Mutations in a nanobody against an M15 family metallopeptidase

The target is an M15 family metallopeptidase: MSLINEQAIFLRQMCNLIDYAEQHYATTGGELERTQAQHDANVKAGRSKATRSRHMDRCAIDLHFYQLNDGKFIEVTDKARLQNLGNYWKSLDPKNRWGGDWKNPFDPWHFERGVV

The starting nanobody, numbered sequentially along its chain: QVQLVESGGGLVQAGGSLRLSCAASGFISDGDVNAWYRQAPGKEREWVAAISALDGSTKYADSVKGRFTISRDNAKNTVYLQMNSLKPEDTAVYYCYVASEDRYWGQGTQVTVSA

Folding the sequences together gives this model.
């Protein structure tokens, strides 16, 4: 399957995930595409040991989730509260991976279409 | 560990209905998401529908909206797929799937829709 086909599938599933998540949280977007320069900076700083990120293929997105408490948005980052969203993402496609299932690093913002 | 057993498949004429069941055994988490997939001969597995164990929220593929209904009976730990107005294009092996921290698949049940 071509990279363009993978990117198109990812994008439609990302929209499905966002629509699902909005039932519970205010949702904002973070990084979609990561450039080679940003990846190299992350490796140099010790933030990544991978040779390539799925963000570099436009097959990952960072999402931030907030709950309104007493007129203020409070970001939700704990695994237990976000596990259903991670599981929903994984239910859409066997290739889908959620960074909240990872232990080193724990990355609850990260949703990707992985390689098989 | 979760085991999933599908039932309810069979042969049906176009326009007919079937109800698939997926019984789960083993560990069940409130955070789980149940889904149905299907695979027609020579094609990739295709997502059909999902239901959240937490709040009962549902989503459907466009190809089945209005014809299929996913539901869950928490007391029986069982998920259903009610399939109405069946078309020959719905012919496939239907797989139950659970996404948790791990992923679990059933072995599938054949649905055949004749013209």

All structures and changes in binding described here are computed rather than measured.

Leu54→Trp with Arg103→Tyr in the binder is likely a large setback. In the parent sequence, Leu54 of CDR2 rests against target Asn84, while Arg103 of CDR3 lies along target Lys90 and hydrogen-bonds to the backbone of Pro94 and Asn96. The variant cannot be placed reliably on the target. Tyrosine probably cannot reproduce the arginine's hydrogen bonds, although either mutation could be responsible.

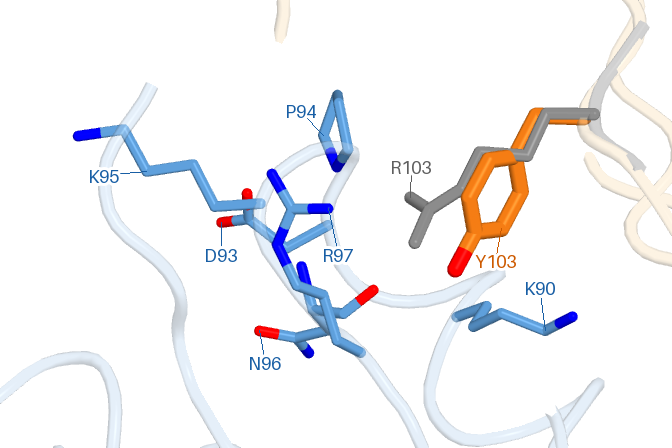
Arg103→Tyr, overlaid on the parent's pose near target Lys90, Pro94 and Asn96, with the old side chain gray, the new one orange and target residues blue. Here and below, any dashes link polar atoms that lie close in one sampled model; the discussion ignores those that don't recur across predictions.

With Asp32→Thr and Ser52→Tyr in the binder, predicted binding worsens sharply. Asp32 of CDR1 only grazes target Asn84 and Asn87, whereas Ser52 of CDR2 hydrogen-bonds to target Tyr20 and Asn84. No dependable pose emerges. I suspect the ring is too large for the serine's place, but the pair does not isolate it.

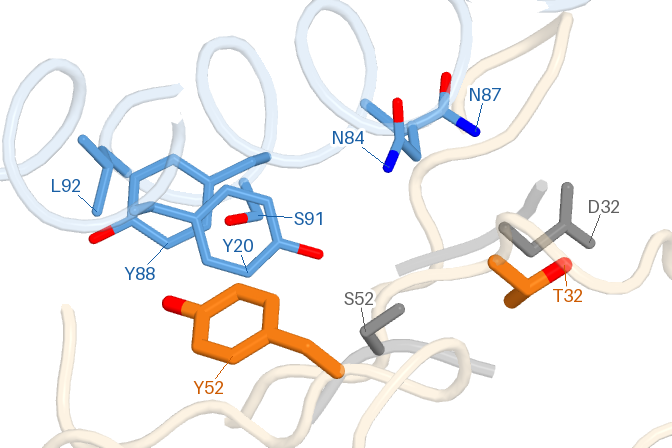
Ser52→Tyr and Asp32→Thr, with target Tyr20, Asn84, Asn87 and Tyr88.

For Ser57→Asp with Ser100→Phe, computed binding goes far down. Ser57 in CDR2 hydrogen-bonds to target Gln23, and Ser100 in CDR3 bonds to target Lys90 through its own backbone. The variant has no trustworthy pose, so a carboxylate near target Asp19 and a bulky ring in CDR3 both remain possible causes.

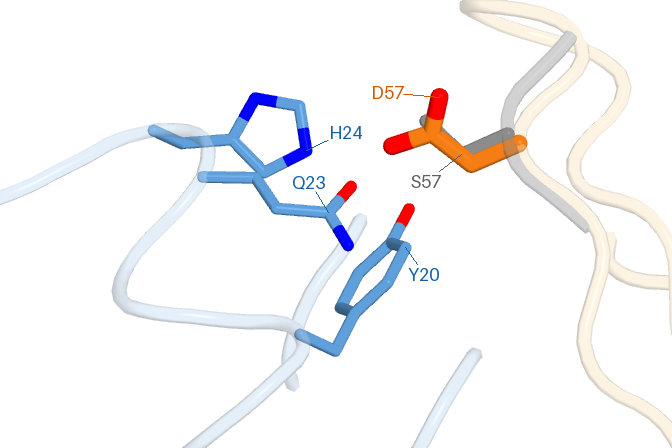
Ser57→Asp beside target Tyr20, Gln23 and His24.

The predicted affinity of the Lys59→Arg, Ser100→Trp variant decreases greatly. Lys59 of CDR2 forms a salt bridge with target Asp19 and leans on Tyr88. Arginine keeps the charge, yet the model finds no convincing complex. Its broader head may fit poorly, or tryptophan may disturb the CDR3 backbone that meets target Lys90.

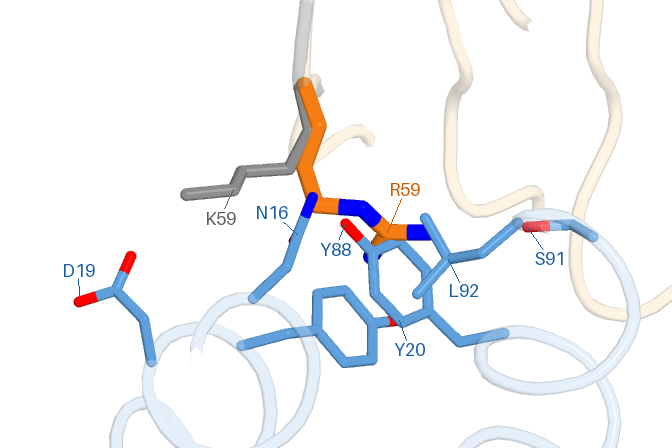
Lys59→Arg, overlaid on the parent's pose, with target Asn16, Asp19 and Tyr88.

Tyr97→Asn with Ala99→Gly is modelled as a large regression from the parent sequence. In CDR3, Tyr97 hydrogen-bonds to the backbone of target Lys90 and touches Ser91, and Ala99 nestles against target Asn87, Lys90 and Ser91. The variant's placement is uncertain. Both mutations take material away from this target helix, and glycine may also loosen the loop.

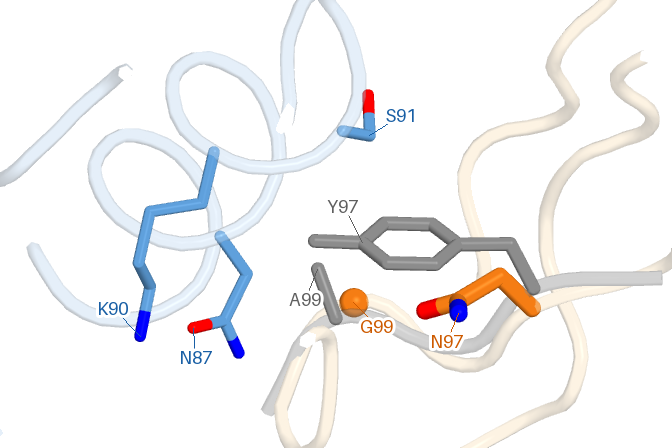
Ala99→Gly and Tyr97→Asn, overlaid on the parent's pose, with target Asn87, Lys90 and Ser91.

The binder bearing Asp55→Val and Ser100→Gln is expected to stick far less well than the parent sequence. Asp55 in CDR2 hydrogen-bonds to target His24, which a valine side chain cannot do. Glutamine could in principle keep the backbone bond to target Lys90, but without a credible pose neither mutation can be cleared.

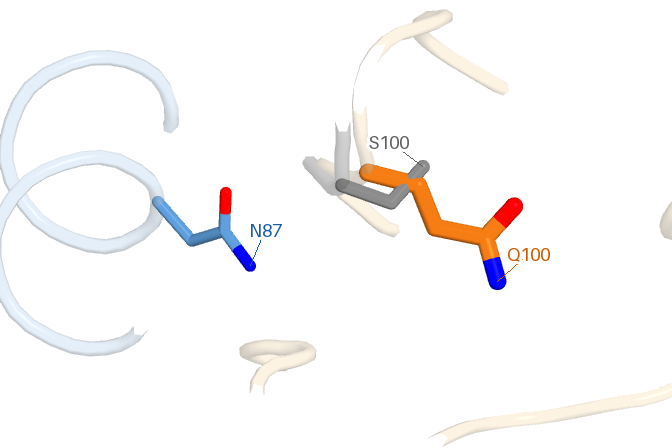
Ser100→Gln near target Asn87.

Leu54→Arg with Ser100→Asp is likely a major setback. A long cation replaces the leucine lying against target Asn84, and a new carboxylate lands beside the binder's already acidic Glu101 and Asp102. Either might be unfavorable, but the complex is too poorly defined to say.

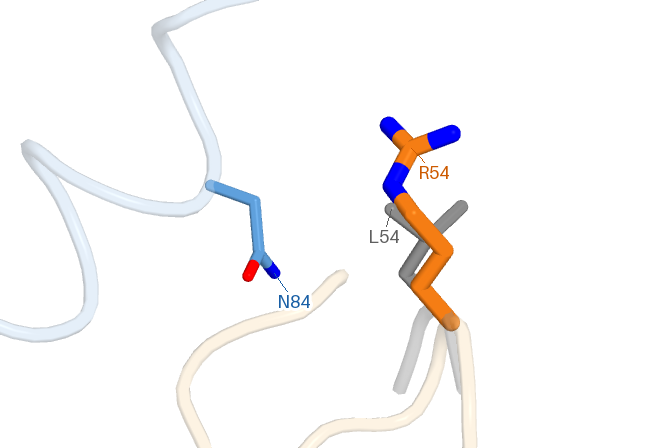
Leu54→Arg, overlaid on the parent's pose, with target Asn84.

With Ser57→Tyr alone, predicted binding improves greatly. The serine's hydrogen bond to target Gln23 gives way to a ring lying against target Tyr20, Gln23 and Tyr88. Binder Asp55 also settles against target His24, while the backbone of binder Gly31 loses its bond to target Asn84. The gain plausibly comes from covering an aromatic patch that serine is too small to span. This variant becomes the parent sequence.

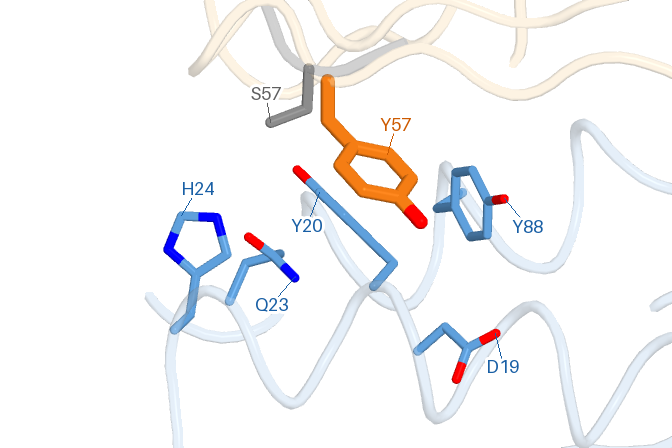
Ser57→Tyr among target Tyr20, Gln23 and Tyr88.

For Ser100→Asp on its own, computed binding goes down. The backbone bond to target Lys90 survives, and binder Glu101 gains contact with target Lys79. Across the interface, however, binder Lys59 loses its salt bridge to target Asp19, and binder Ser52 its close fit against target Tyr20. The cost may lie in a shift of the whole binder, since the local contact does not explain it.

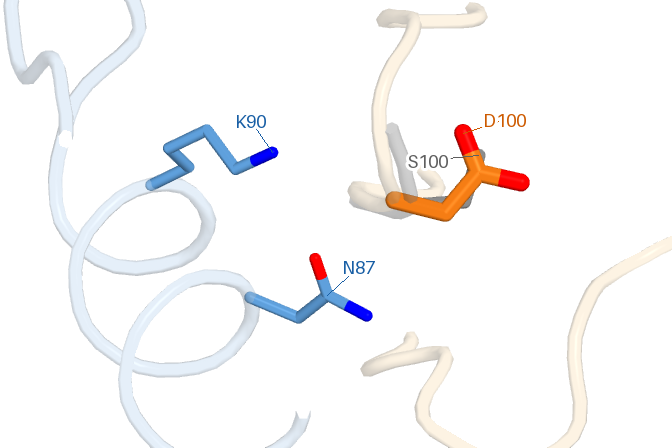
Ser100→Asp with target Asn87 and Lys90.

The modelled affinity of the Asp32→Ser, Tyr57→Ser variant decreases. Binder position 32 remains marginal, but the restored Ser57 only skims target Tyr20, Gln23 and His24. Binder Ser52 regains its bond to target Asn84 and binder Lys59 its contact with target Tyr88, apparently without making up the difference. This agrees with the ring being valuable at position 57.

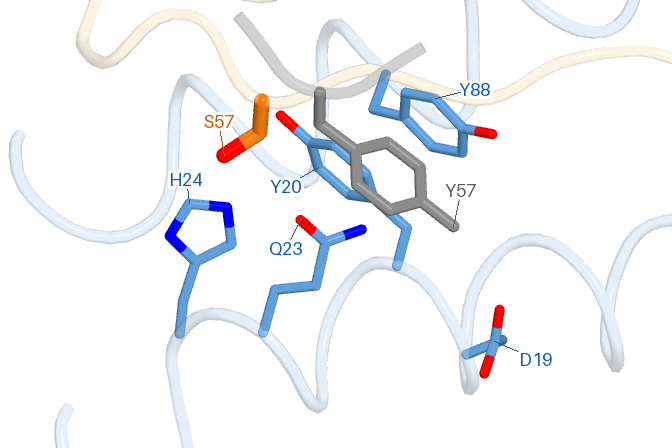
Tyr57→Ser with target Tyr20, Gln23, His24 and Tyr88.

Ile28→Leu is predicted to bring no real change from the parent sequence. Neither side chain at this CDR1 position keeps in contact with the target, so exchanging the isomers has little to act on. Ile28 stays.

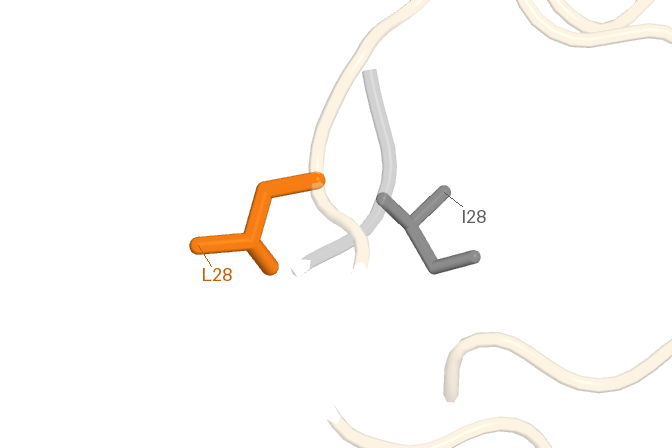
Ile28→Leu, with no target residue close enough to be drawn.

The binder bearing Gly31→Lys and Asn34→Thr is expected to stick better than the parent sequence. In CDR1, Lys31 keeps the backbone bond to target Asn87, runs along target Ala80, Gln83 and Asn84, and hydrogen-bonds to the Ala80 backbone. Lysine suits such a helix surface, having an aliphatic stem and a donor at its tip. Binder position 34 makes no lasting contact before or after, so Lys31 is the likelier contributor, though it is not tested alone. Both mutations are carried forward.

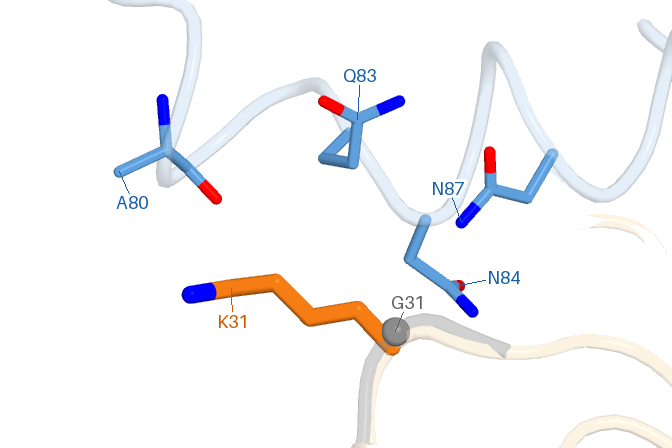
Gly31→Lys with target Ala80, Gln83, Asn84 and Asn87.

Val33→Leu is likely a severe setback. Either residue at this CDR1 position sits against target Asn87, Tyr88 and Ser91, but with leucine, binder Lys31 loses touch with target Gln83 and binder Lys59 loses its salt bridge to target Asp19. I infer that valine already fills the space and the longer side chain pushes the surfaces out of register.

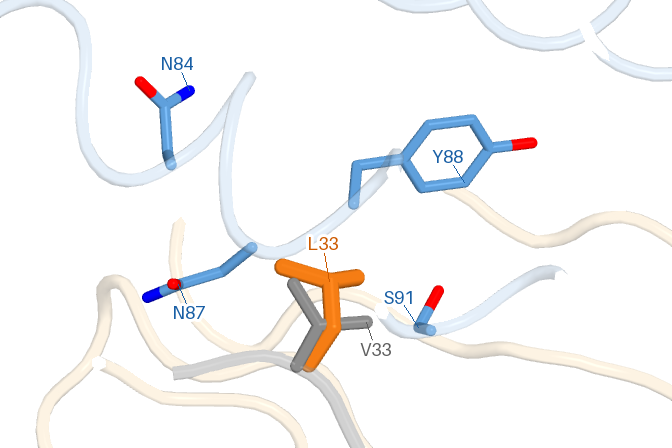
Val33→Leu with target Asn87, Tyr88 and Ser91.

With Leu54→Trp and Arg103→Tyr, now made in the current parent sequence, predicted binding worsens. This time there is a pose to read. Trp54 keeps the contact with target Asn84 and adds His24, but Tyr103 disengages, giving up target Lys90 and the backbone bonds to Pro94 and Asn96. The binder's framework Trp47 also loses its bond to the target Ser91 backbone. These losses probably outweigh anything the larger ring adds.

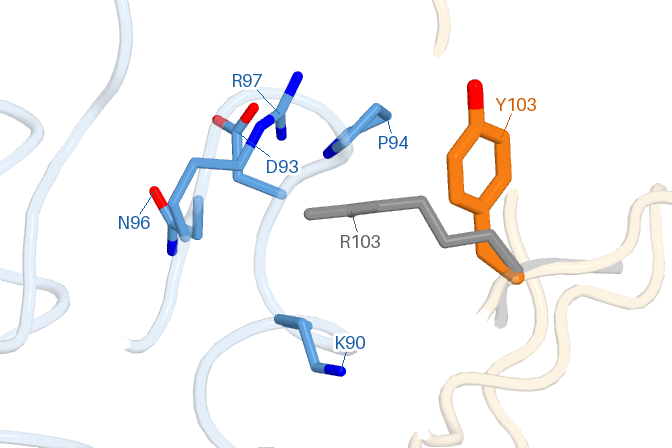
Arg103→Tyr with target Lys90, Pro94 and Asn96.

The computed affinity of the Tyr57→Trp, Tyr97→Gln variant is roughly maintained. Trp57 covers the same patch as tyrosine, extends to target Asp19 and hydrogen-bonds to target Tyr88. Gln97 only brushes target Lys90 and Ser91, while binder Arg103 picks up a bond to the Lys90 backbone. Binder Glu101 gains a backbone bond to that lysine too, but approaches the like charge of target Asp101. Gains and losses may cancel, and neither mutation is kept.

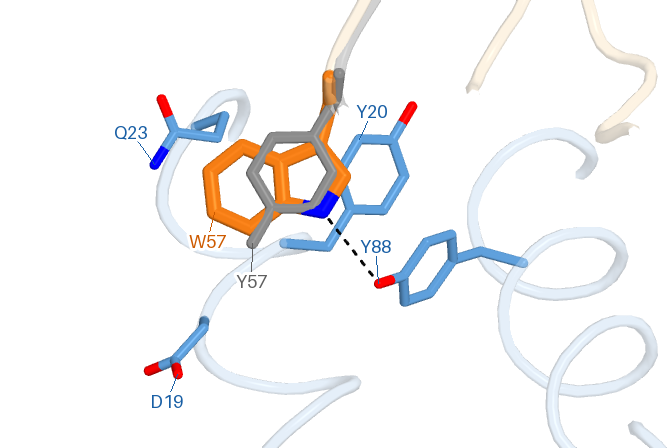
Tyr57→Trp with target Asp19, Tyr20, Gln23 and Tyr88.

Asp32→Glu with Asp102→Glu is modelled as an improvement on the parent sequence. Each keeps its charge and gains a methylene. Glu32 still only grazes target Asn87, and position 102 in CDR3 has no persistent target contact either way, so the contacts do not explain the gain. Both mutations enter the parent sequence.

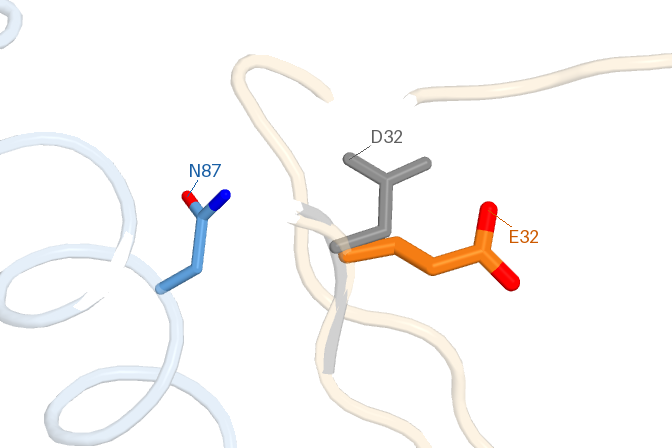
Asp32→Glu near target Asn87.

The binder bearing Ser52→Phe is expected to hold the target less well than the parent sequence. The ring meets target Tyr20, Asn84 and Tyr88 but forfeits the hydrogen bond to Tyr20. Its CDR2 neighbors also suffer: Asp55 loses its fit against target His24, Tyr57 against target Tyr88, and Lys59 against target Asn16. Bulk here seems to crowd out existing contacts, which would also fit the earlier variant with tyrosine at this position.

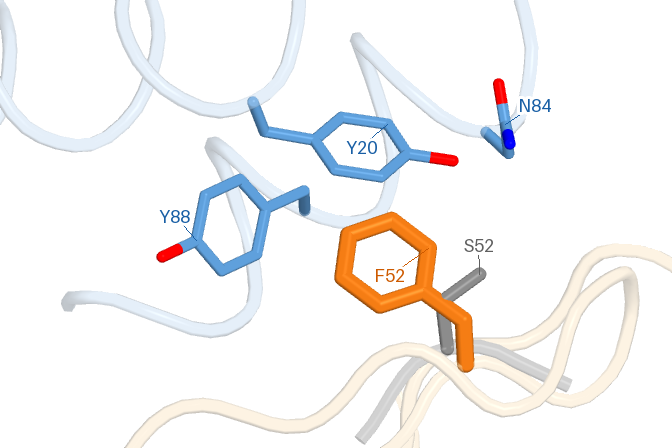
Ser52→Phe with target Tyr20, Asn84 and Tyr88.

Tyr57→Trp with Ala99→Leu is likely a large setback. No reliable complex is obtained. Tryptophan was accommodated over target Tyr20 and Tyr88 when paired with Gln97, so suspicion falls on Leu99. The alanine lies close against target Asn87, Lys90 and Ser91, where there may be room for little more than a methyl group.

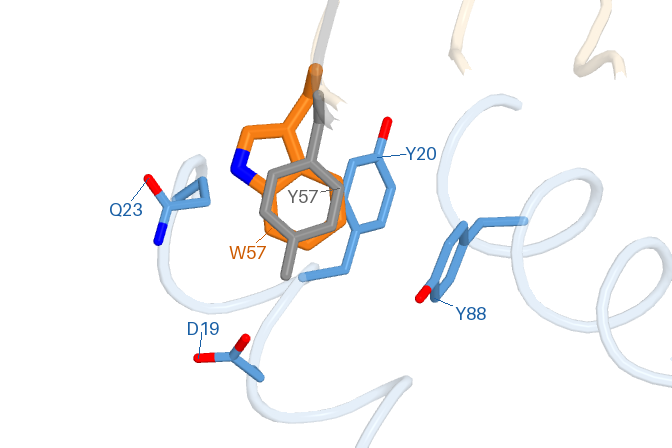
Tyr57→Trp beside target Asp19, Tyr20, Gln23 and Tyr88.

With Ala35→Arg, predicted binding worsens drastically. Ala35, at the end of CDR1, makes only glancing contact with target Ser91, and the arginine variant has no well-defined pose. A light contact need not mean spare room, and a long charged side chain here probably finds neither space nor a compensating charge.

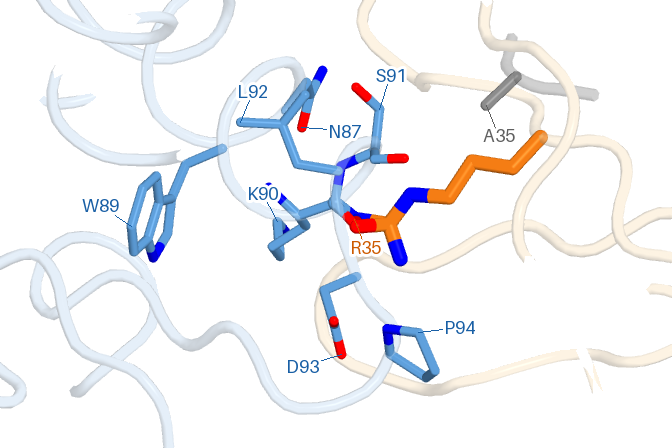
Ala35→Arg with target Asn87 and the stretch from Trp89 to Pro94.

The best design overall carries Gly31→Lys, Asp32→Glu, Asn34→Thr, Ser57→Tyr and Asp102→Glu, and is predicted to bind far better than the starting nanobody.

Its sequence: QVQLVESGGGLVQAGGSLRLSCAASGFISDKEVTAWYRQAPGKEREWVAAISALDGYTKYADSVKGRFTISRDNAKNTVYLQMNSLKPEDTAVYYCYVASEERYWGQGTQVTVSA

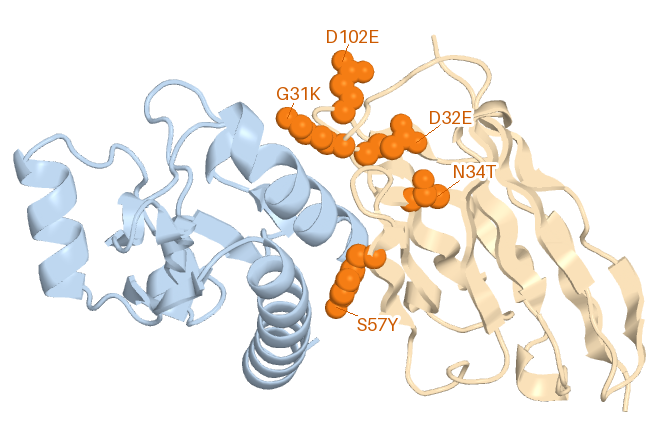
The whole final complex, with the target pale blue, the binder pale orange and the side chains that differ from the start as orange spheres.

The predictions favor a binder that covers two helical stretches of the target, Asn16 to His24 and Lys79 to Leu92, along with the loop at Pro94. The clearest preference is for an aromatic ring at binder position 57, over target Tyr20, Gln23 and Tyr88. Tyrosine gives a large predicted gain by itself, and tryptophan may also be tolerated. Around it, the favored binder keeps a small hydrogen-bonding Ser52 for target Tyr20, Leu54 against target Asn84, Asp55 for target Tyr20 and His24, and a positive Lys59 opposite target Asp19.

Against target Asn87 to Ser91, the models favor compact binder residues, namely Val33, Ala35 and Ala99. Longer binder side chains do well where they can hydrogen-bond to the target's backbone, as Lys31, Tyr97, Arg103 and the framework's Tyr37 and Trp47 do. Binder Trp105 rests on target Pro94, and binder Glu101 pairs with target Lys79. The binder's Lys31 with Thr34, and Glu32 with Glu102, are supported only as pairs.

The predictions argue against added bulk at binder positions 33, 35 and 52 and against aspartate at 100. Less directly, since the evidence comes from paired mutations, they discourage other replacements of Ser100, resizing Ala99 and giving up Arg103. A larger side chain tends to be favored where it reaches uncovered target surface and leaves the neighboring contacts largely in place.